The target was endoribonuclease YbeY from Mycoplasmatota.

Target sequence: MENNLNLCNQTNYRFRYKKDFQNILDEIALFFKEKLPLELDLNIVDNILIKKISKQYYKKDKETDVLSFPSELANMKNALGFFHIGEIFLNYEKVILQAKEYNHSLKREFCYLFTHGIIHLYGYDHVKENEAKEMNAIVESIMQKLNIKRRK

Starting binder sequence: MTELEKEVVAFLNEYSDNPEVMLAFFYSLSDEEVYDFVVALRRVSERGGSEMKRKVKAAYRAVARRSYRKN

Co-folded model of the target and the binder:
């Protein structure tokens, strides 16, 4: 089963982690025991573009690290023969600052946020404590399976 | 080819390069109409060559975004 990551880099920064992100998508499909190939749209964006998107859809004018939008097509996966789980906007500039602040590698920070964004598309929410714990456990399980470790 | 599939082909030929127009069109449809349109998109894609498949993918992307107005 071949899962499809549709990556569009809308910045002037070089994005180096497409293969790592593909591996994450594949592991997520295995974790959730998906029977249809996954499709995911990923946009690498800057602060300006993510604020525009946040203002347009959340009515908030703020910088954020990741925005996740579940897909209308997700409810039609059996009719389509594929599962389009959603679209993610990942703020390259915010990731750099957060990796530095948390003393993480860029690889670890990108992969963590990408995985986190997908788990959110599956309906997990940080607001409820039990869901936040389960979400974090899933994210760390996938990081560990792919040998993507925290660095100090 | 069904009448809806013919309408889908005409729609794609005219609007597939304009995602904002396609999204506005999908906002105007009921959920049932969107479902029928999506099924027709798949059938058009299965019969079509690479150019039509590319237009269908652009329309899928527009349909996917229809839900973004929800919280």
């Amino acid at each position: 089963m071949e899962n499809n990551l549709n990556l569009c880099n809308q910045t002037n920064y070089r994005f180096r982690y497409k293969k790592d992100f593909q591996n994450i998508l594949d592991e997520i499909a295995l974790f959730f025991k998906e029977k249809l190939p996954l499709e995911l749209d990923l946009n690498i964006v800057d602060n300006i573009l993510i604020k525009k998107i946040s203002k347009q859809y959340y009515k908030k004018d703020k910088e954020t690290d990741v925005l996740s939008f579940p897909s209308e097509l997700a409810n039609m996966k059996n009719a389509l023969g594929f599962f389009h789980i959603g679209e993610i906007f990942l703020n390259y500039e915010k990731v750099i600052l957060q990796a530095k602040e948390y003393n993480h590698s860029l690889k670890r920070e990108f992969c963590y946020l990408f995985t986190h964004g997908i788990i959110h598309l599956y309906g997990y929410d940080h607001v409820k404590e039990n869901e936040a714990k389960e979400m974090n456990a899933i994210v760390e399980s996938i990081m560990q399976k792919l040998n993507i470790k925290r660095r100090k | 080819m069904t009448e809806l599939e013919k309408e889908v082909v005409a729609f794609l030929n005219e609007y597939s390069d304009n995602p904002e127009v396609m999204l506005a069109f999908f906002y105007s449809l009921s959920d049932e109409e969107v479902y029928d349109f999506v099924v027709a998109l798949r059938r058009v894609s299965e019969r079509g060559g690479s150019e039509m498949k590319r237009k269908v993918k652009a329309a899928y992307r527009a349909v996917a975004r229809r839900s973004y107005r929800k919280n």

All structures and binding outcomes described here were predicted by computation, and none was measured.

The first round tested the binder swap V34Y, which greatly worsened predicted binding relative to the reference (the best design so far, here the starting binder). V34, in helix 3, had only grazed target M76. The tyrosine lay against target E72 and M76 and hydrogen-bonded to the E72 backbone, but binder V63 and S67 lost contacts with E72. The large ring may have disturbed the fit of helix 4 along this target loop.

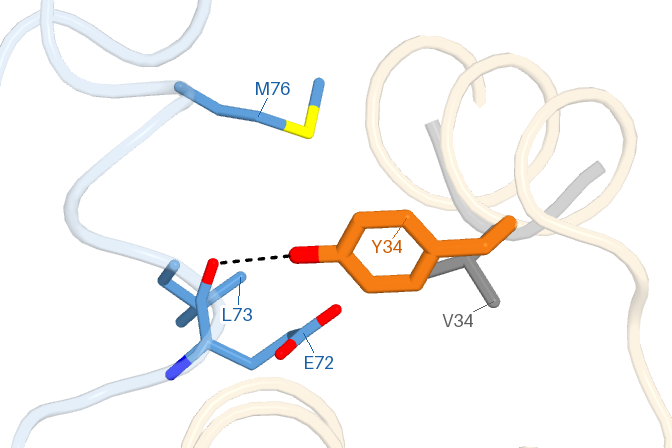
V34Y beside target E72, L73 and M76, with the old side chain in gray, the new one in orange and target residues in blue. Here and below, any dashes link polar atoms that lie close in one sampled model; a bond that most other predictions lack is treated as absent in the text.

In the V38W+V39L+Y68W variant, predicted recognition of the target was far poorer, and the binder could not be placed reliably. In the reference, V38 of helix 3 sat against target L73, M76 and L80, V39 brushed target A79, and Y68 of helix 4 met target Y57, F69 and E87. All three side chains grew, and their effects could not be separated.

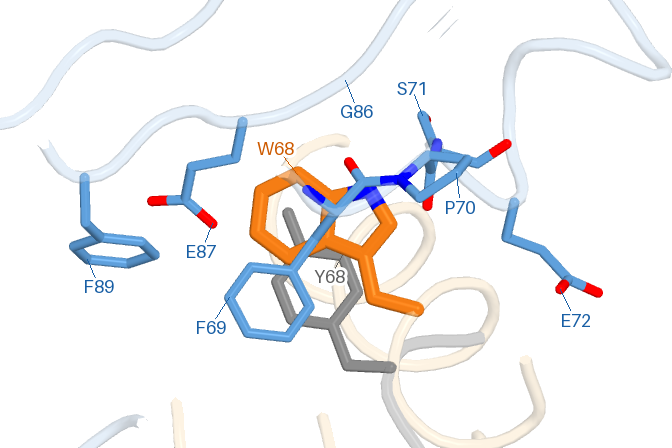
Y68W laid onto the reference pose, near target F69, P70, E87 and F89.

Against the reference, V38E+S67N was predicted to bind much more weakly, with no dependable bound arrangement. Glutamate put a charge where V38 had met a hydrophobic patch, a plausible cost. However, the variant also replaced S67, which had hydrogen-bonded to the backbone of target P70 and E72.

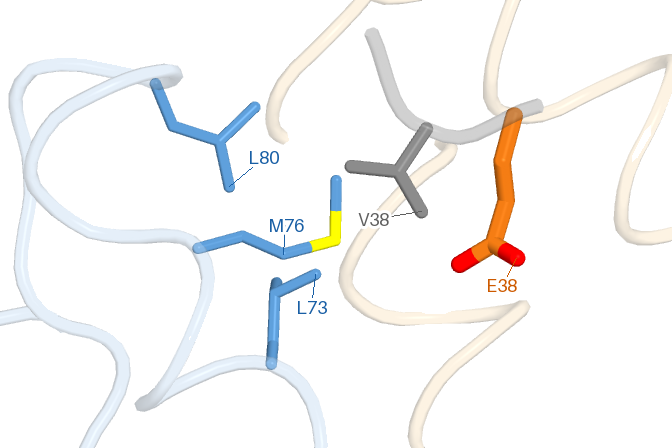
V38E with target L73, M76 and L80.

With D31E+V63Y+Y68H, predicted binding fell sharply and the complex became uncertain. Position 31 kept its negative charge near target E72, a bulky ring replaced V63 beside target E72 and L73, and position 68 received a smaller, more polar ring. Any of these could have contributed.

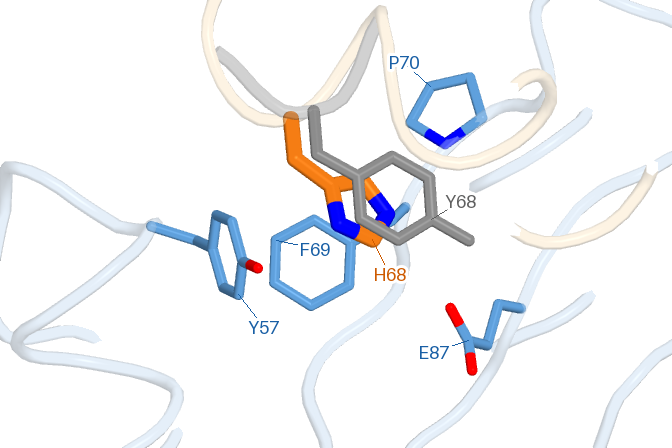
Y68H with target Y57, F69, P70 and E87.

The R65S variant was predicted to bind the target far worse and gave no trustworthy placement. R65, in helix 4, had formed a salt bridge with E87 on a target strand. Serine has neither the charge nor the reach for this, so the single swap suggested that the pairing helped anchor the binder.

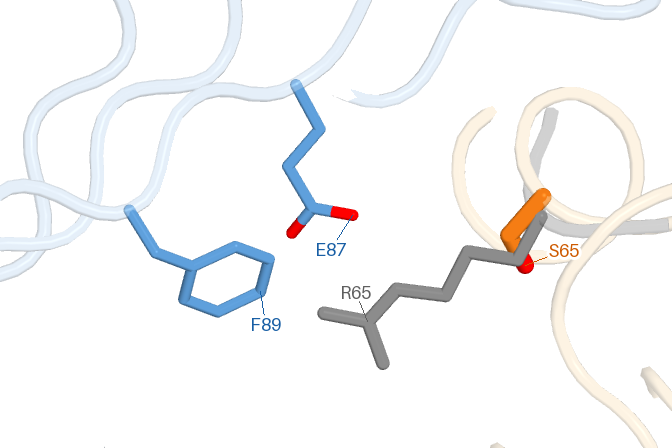
R65S with target E87 and F89.

The next round combined D31E+S67N, which severely worsened predicted binding and left the binding mode unresolved. The swap at 31 only lengthened an acidic side chain, while asparagine added bulk where S67 had fitted closely against target P70 and E72. Crowding there was plausible, although neither swap was tested alone.

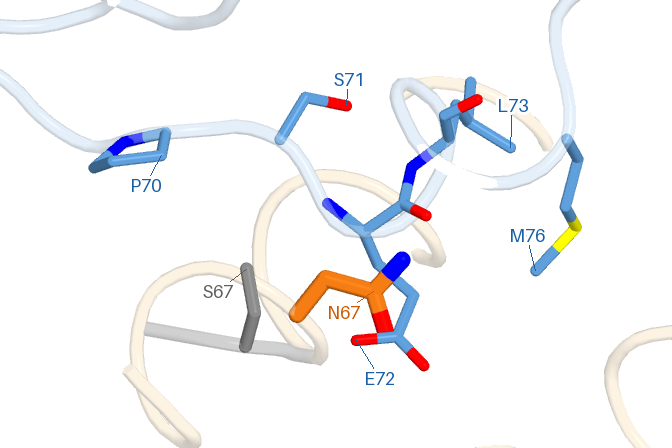
S67N laid onto the reference pose, near target P70, S71 and E72.

In the V38I+R66L+R69Q variant, modelled recognition was much poorer. I38 kept the valine's hydrophobic partners, and Q69 rested against target Y57, which R69 had scarcely reached. L66 still touched target E72 but could not form the arginine's salt bridge, and binder V63 lost contact with E72. The missing charge pair was a likely contributor, though it was not isolated here.

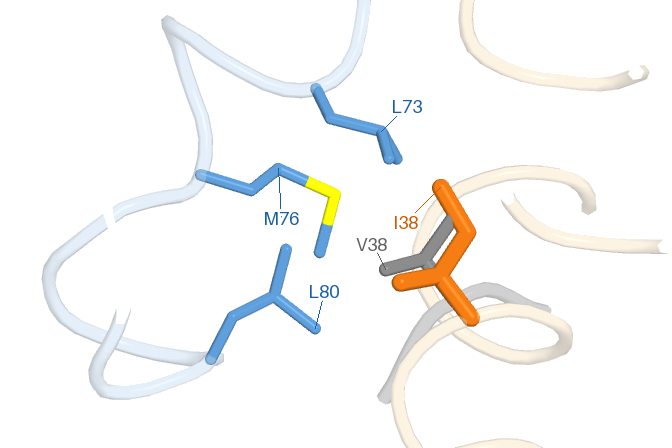
V38I with target L73, M76 and L80.

Compared with the reference, V38A+R61M+A64G was weaker in predicted binding. A38 hardly reached target L73, M76 and L80, and M61 touched target D41 without the former salt bridge. G64 kept the backbone hydrogen bond to target E72 but lost the alanine's contact with L73. Binder R42 gained a hydrogen bond to the target L80 backbone, which apparently did not offset the thinner interface.

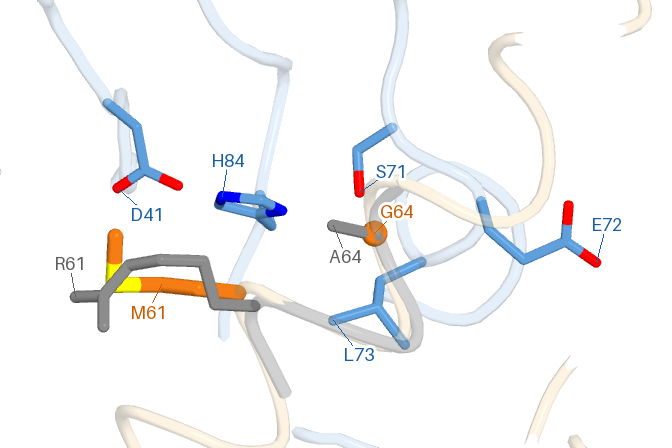
R61M and A64G with target D41, E72 and L73.

For V38F+R42W, computed binding dropped steeply, and no reliable complex emerged. R42, in helix 3, had lain along target A79 and L80 and hydrogen-bonded to the A79 backbone. Two large rings on successive helical turns may have overfilled this part of the interface, despite its hydrophobic character.

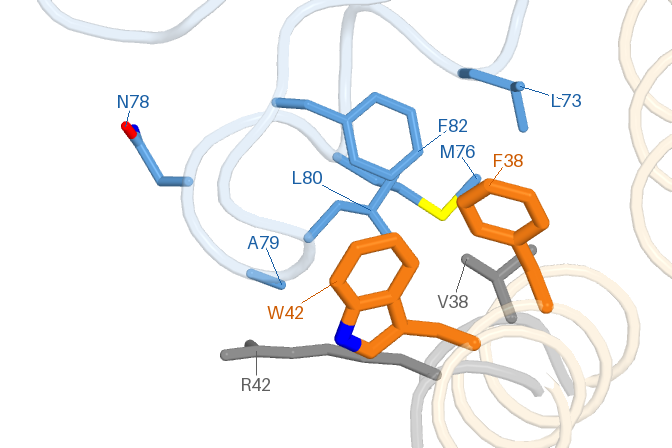
V38F and R42W with target L73, M76, A79 and L80.

The V38Y+Y68F variant was also expected to bind far worse, and its position on the target was uncertain. Phenylalanine lacked the hydroxyl through which Y68 had bonded to target E87, while tyrosine added bulk at 38. Every variant with an aromatic residue at 38 had fared badly, suggesting limited room, but each carried other swaps.

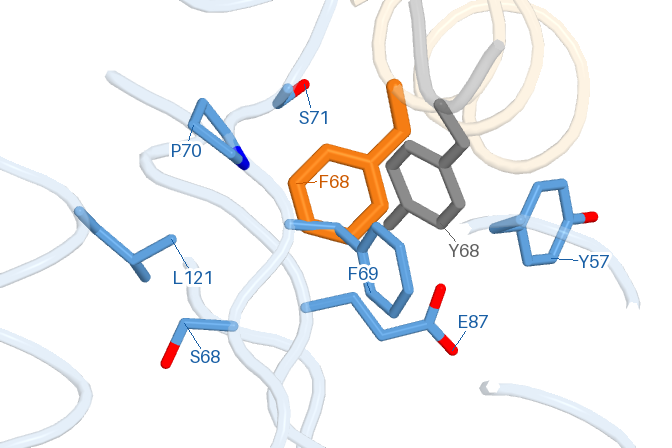
Y68F laid onto the reference pose, near target Y57, F69, P70 and E87.

The single swap D31I left predicted binding about the same. It replaced a negative charge in helix 3, close to the equally negative target E72, with a hydrophobic side chain that touched E72. The apparent repulsion therefore seemed to matter little, and the reference kept D31.

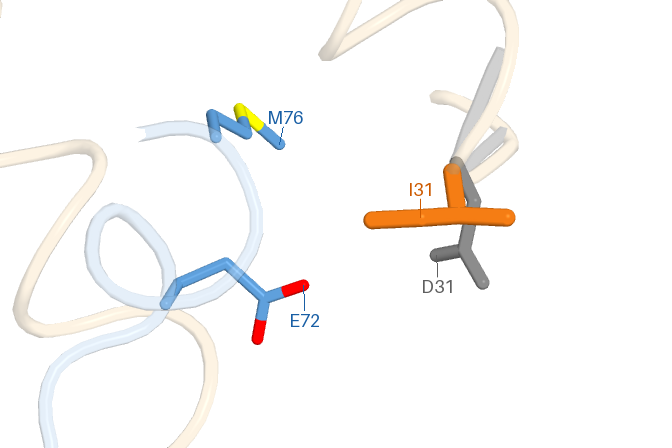
D31I with target E72 and M76.

In the Y68L variant, predicted recognition was poorer. Leucine still met target Y57 and F69 but lost all contact with E87, and binder S67 lost its hydrogen bond to the target E72 backbone. A shorter, nonaromatic side chain probably spanned too little of this surface.

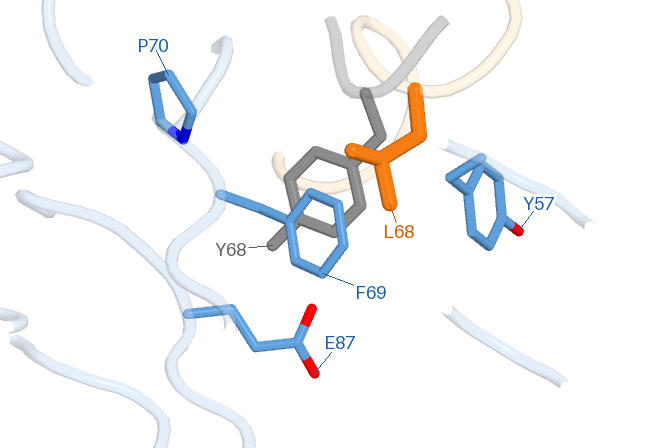
Y68L with target Y57, F69, P70 and E87.

Set against the reference, V34L+A64K+S67N was far weaker in the prediction, with no credible placement. A64 had sat against target L73, its backbone bonded to that of E72, probably leaving little space for lysine. The variant also enlarged position 34 and repeated S67N, so no single cause could be assigned.

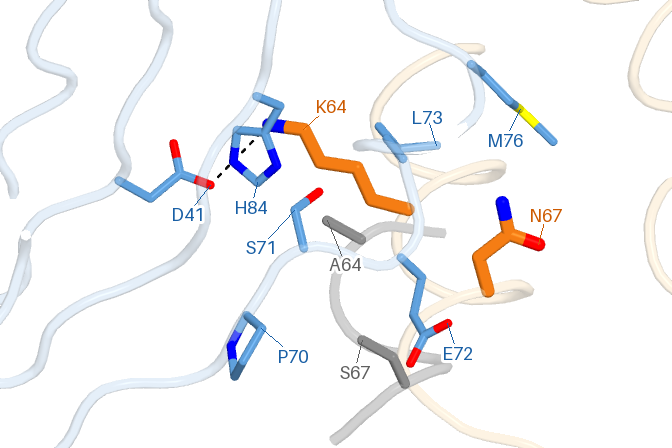
A64K and S67N with target P70, S71, E72 and L73.

With R42K+N71M, predicted binding went up. K42 kept the hydrogen bond to the target A79 backbone and the contact with L80, though it no longer lay against A79. At the binder's C-terminus, where N71 had made no lasting contact, methionine settled against target Y58, F69 and P70. This added hydrophobic contact was the likelier source of the gain, but the swaps were not separated. Both entered the new reference.

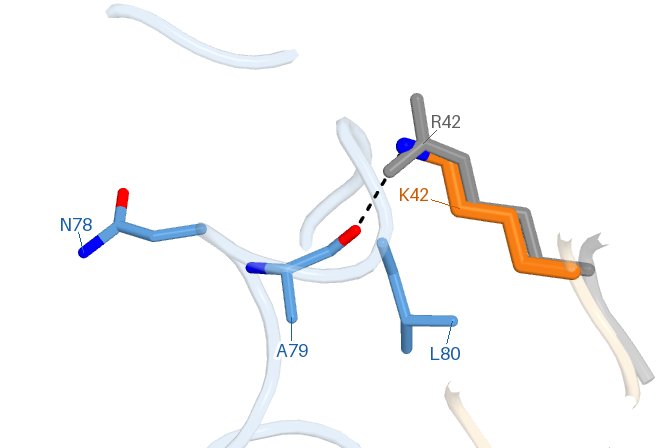
R42K with target N78, A79 and L80.

The Y68W variant was predicted to bind the target better and became the reference. Tryptophan gave up the tyrosine's hydrogen bond to target E87 but still touched Y57, F69 and E87, reached F89, and hydrogen-bonded to the P70 backbone. Its broader ring and NH donor appeared to suit this aromatic surface. The poor result of V38W+V39L+Y68W thus probably arose from the other swaps, although the background also differed.

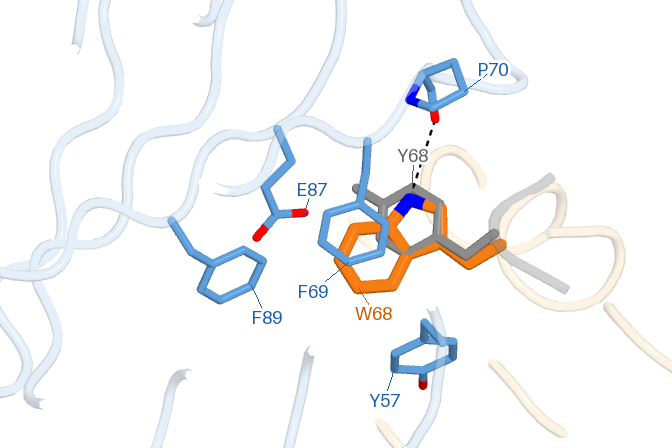
Y68W with target Y57, F69, P70, E87 and F89.

The following round tested R66G, which greatly worsened predicted binding. Glycine removed both the salt bridge and the side-chain contact with target E72. Binder W68 also lost contact with target E87, and binder M71 with target P70. Together with the R66L-containing variant, this pointed to a need for the positive charge, though glycine may also have loosened helix 4.

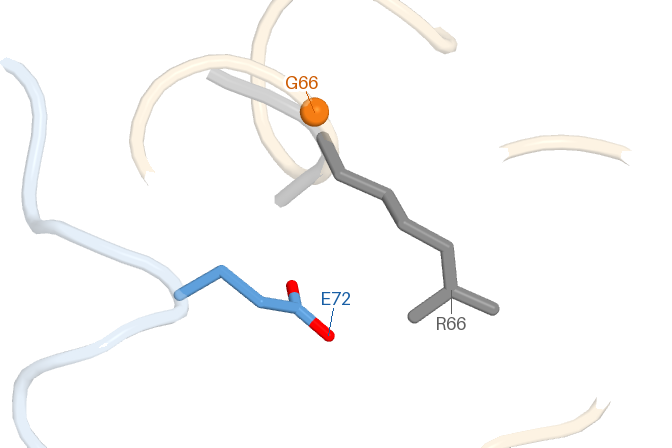
R66G with target E72.

In the Y60L variant, modelled recognition was essentially intact. Y60, in helix 4, had touched target L73, L80 and F82, whereas leucine kept only L73. The contacts did not explain why this loss cost so little. The reference retained Y60.

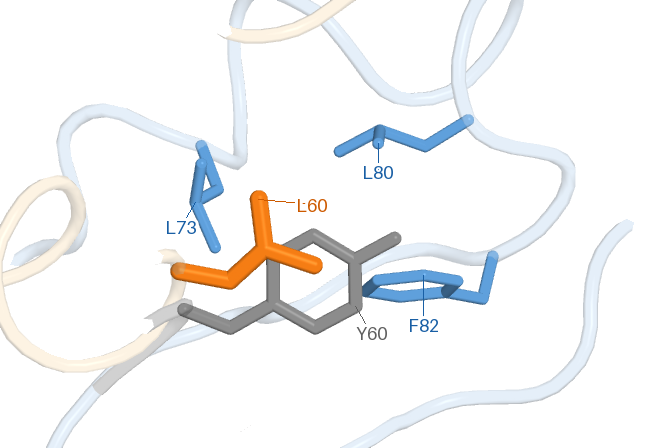
Y60L with target L73, L80 and F82.

Relative to the reference, S50K+A64S+S67A was stronger in predicted binding, and all three swaps were kept. Position 50 made no stable target contact before or after. S64 retained the backbone bond to target E72 and the contact with L73, and added S71. A67 lost the serine's hydrogen bond to the target P70 backbone but nestled against P70, S71 and E72, keeping its own backbone bond to E72. Small side chains may have allowed a closer fit to this loop, although no swap could be credited individually.

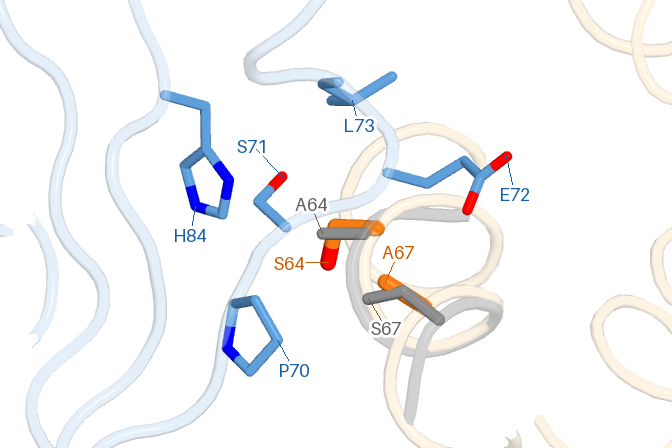
A64S and S67A with target P70, S71, E72 and L73.

This variant was the best design overall. It carried R42K+S50K+A64S+S67A+Y68W+N71M and was predicted to bind far better than the starting binder, with a confidently modelled interface.

Final binder sequence: MTELEKEVVAFLNEYSDNPEVMLAFFYSLSDEEVYDFVVALKRVSERGGKEMKRKVKAAYRAVSRRAWRKM

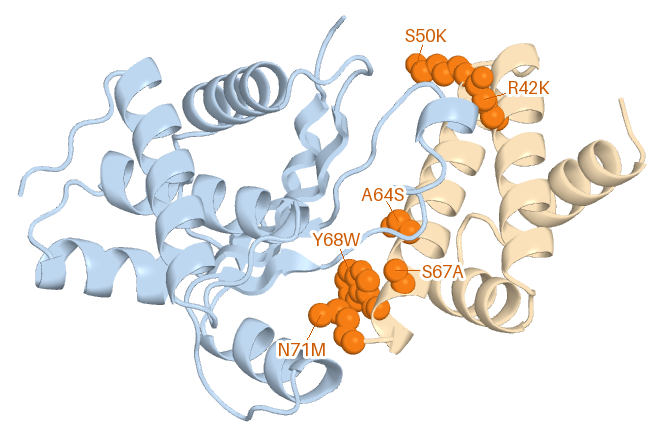
The final complex, with the target in pale blue, the binder in pale orange and side chains that differ from the start as orange spheres.

The predictions favored a binder whose helix 4 followed the target's P70–L73 loop closely, with small residues at 64 and 67 and backbone hydrogen bonds to E72. They favored arginines at 65 and 66, paired with target E87 and E72. In the final model, binder R61 also paired with E87 and bonded to target N43, and binder K57 bonded to target N6. The target surface formed by Y57, Y58, F69, P70 and F89 was best served by tryptophan at 68, along with methionine at 71. On helix 3, V38 fitted the hydrophobic patch of target L73, M76 and L80, flanked by binder Y35 and a long basic residue at 42. Positions 31 and 60 each tolerated an aliphatic replacement.

The predictions disfavored removing the arginine at 65 or 66, tyrosine at 34 and leucine at 68. On evidence from combined swaps only, they also argued against aromatic, acidic or very small residues at 38, lysine at 64 and asparagine at 67.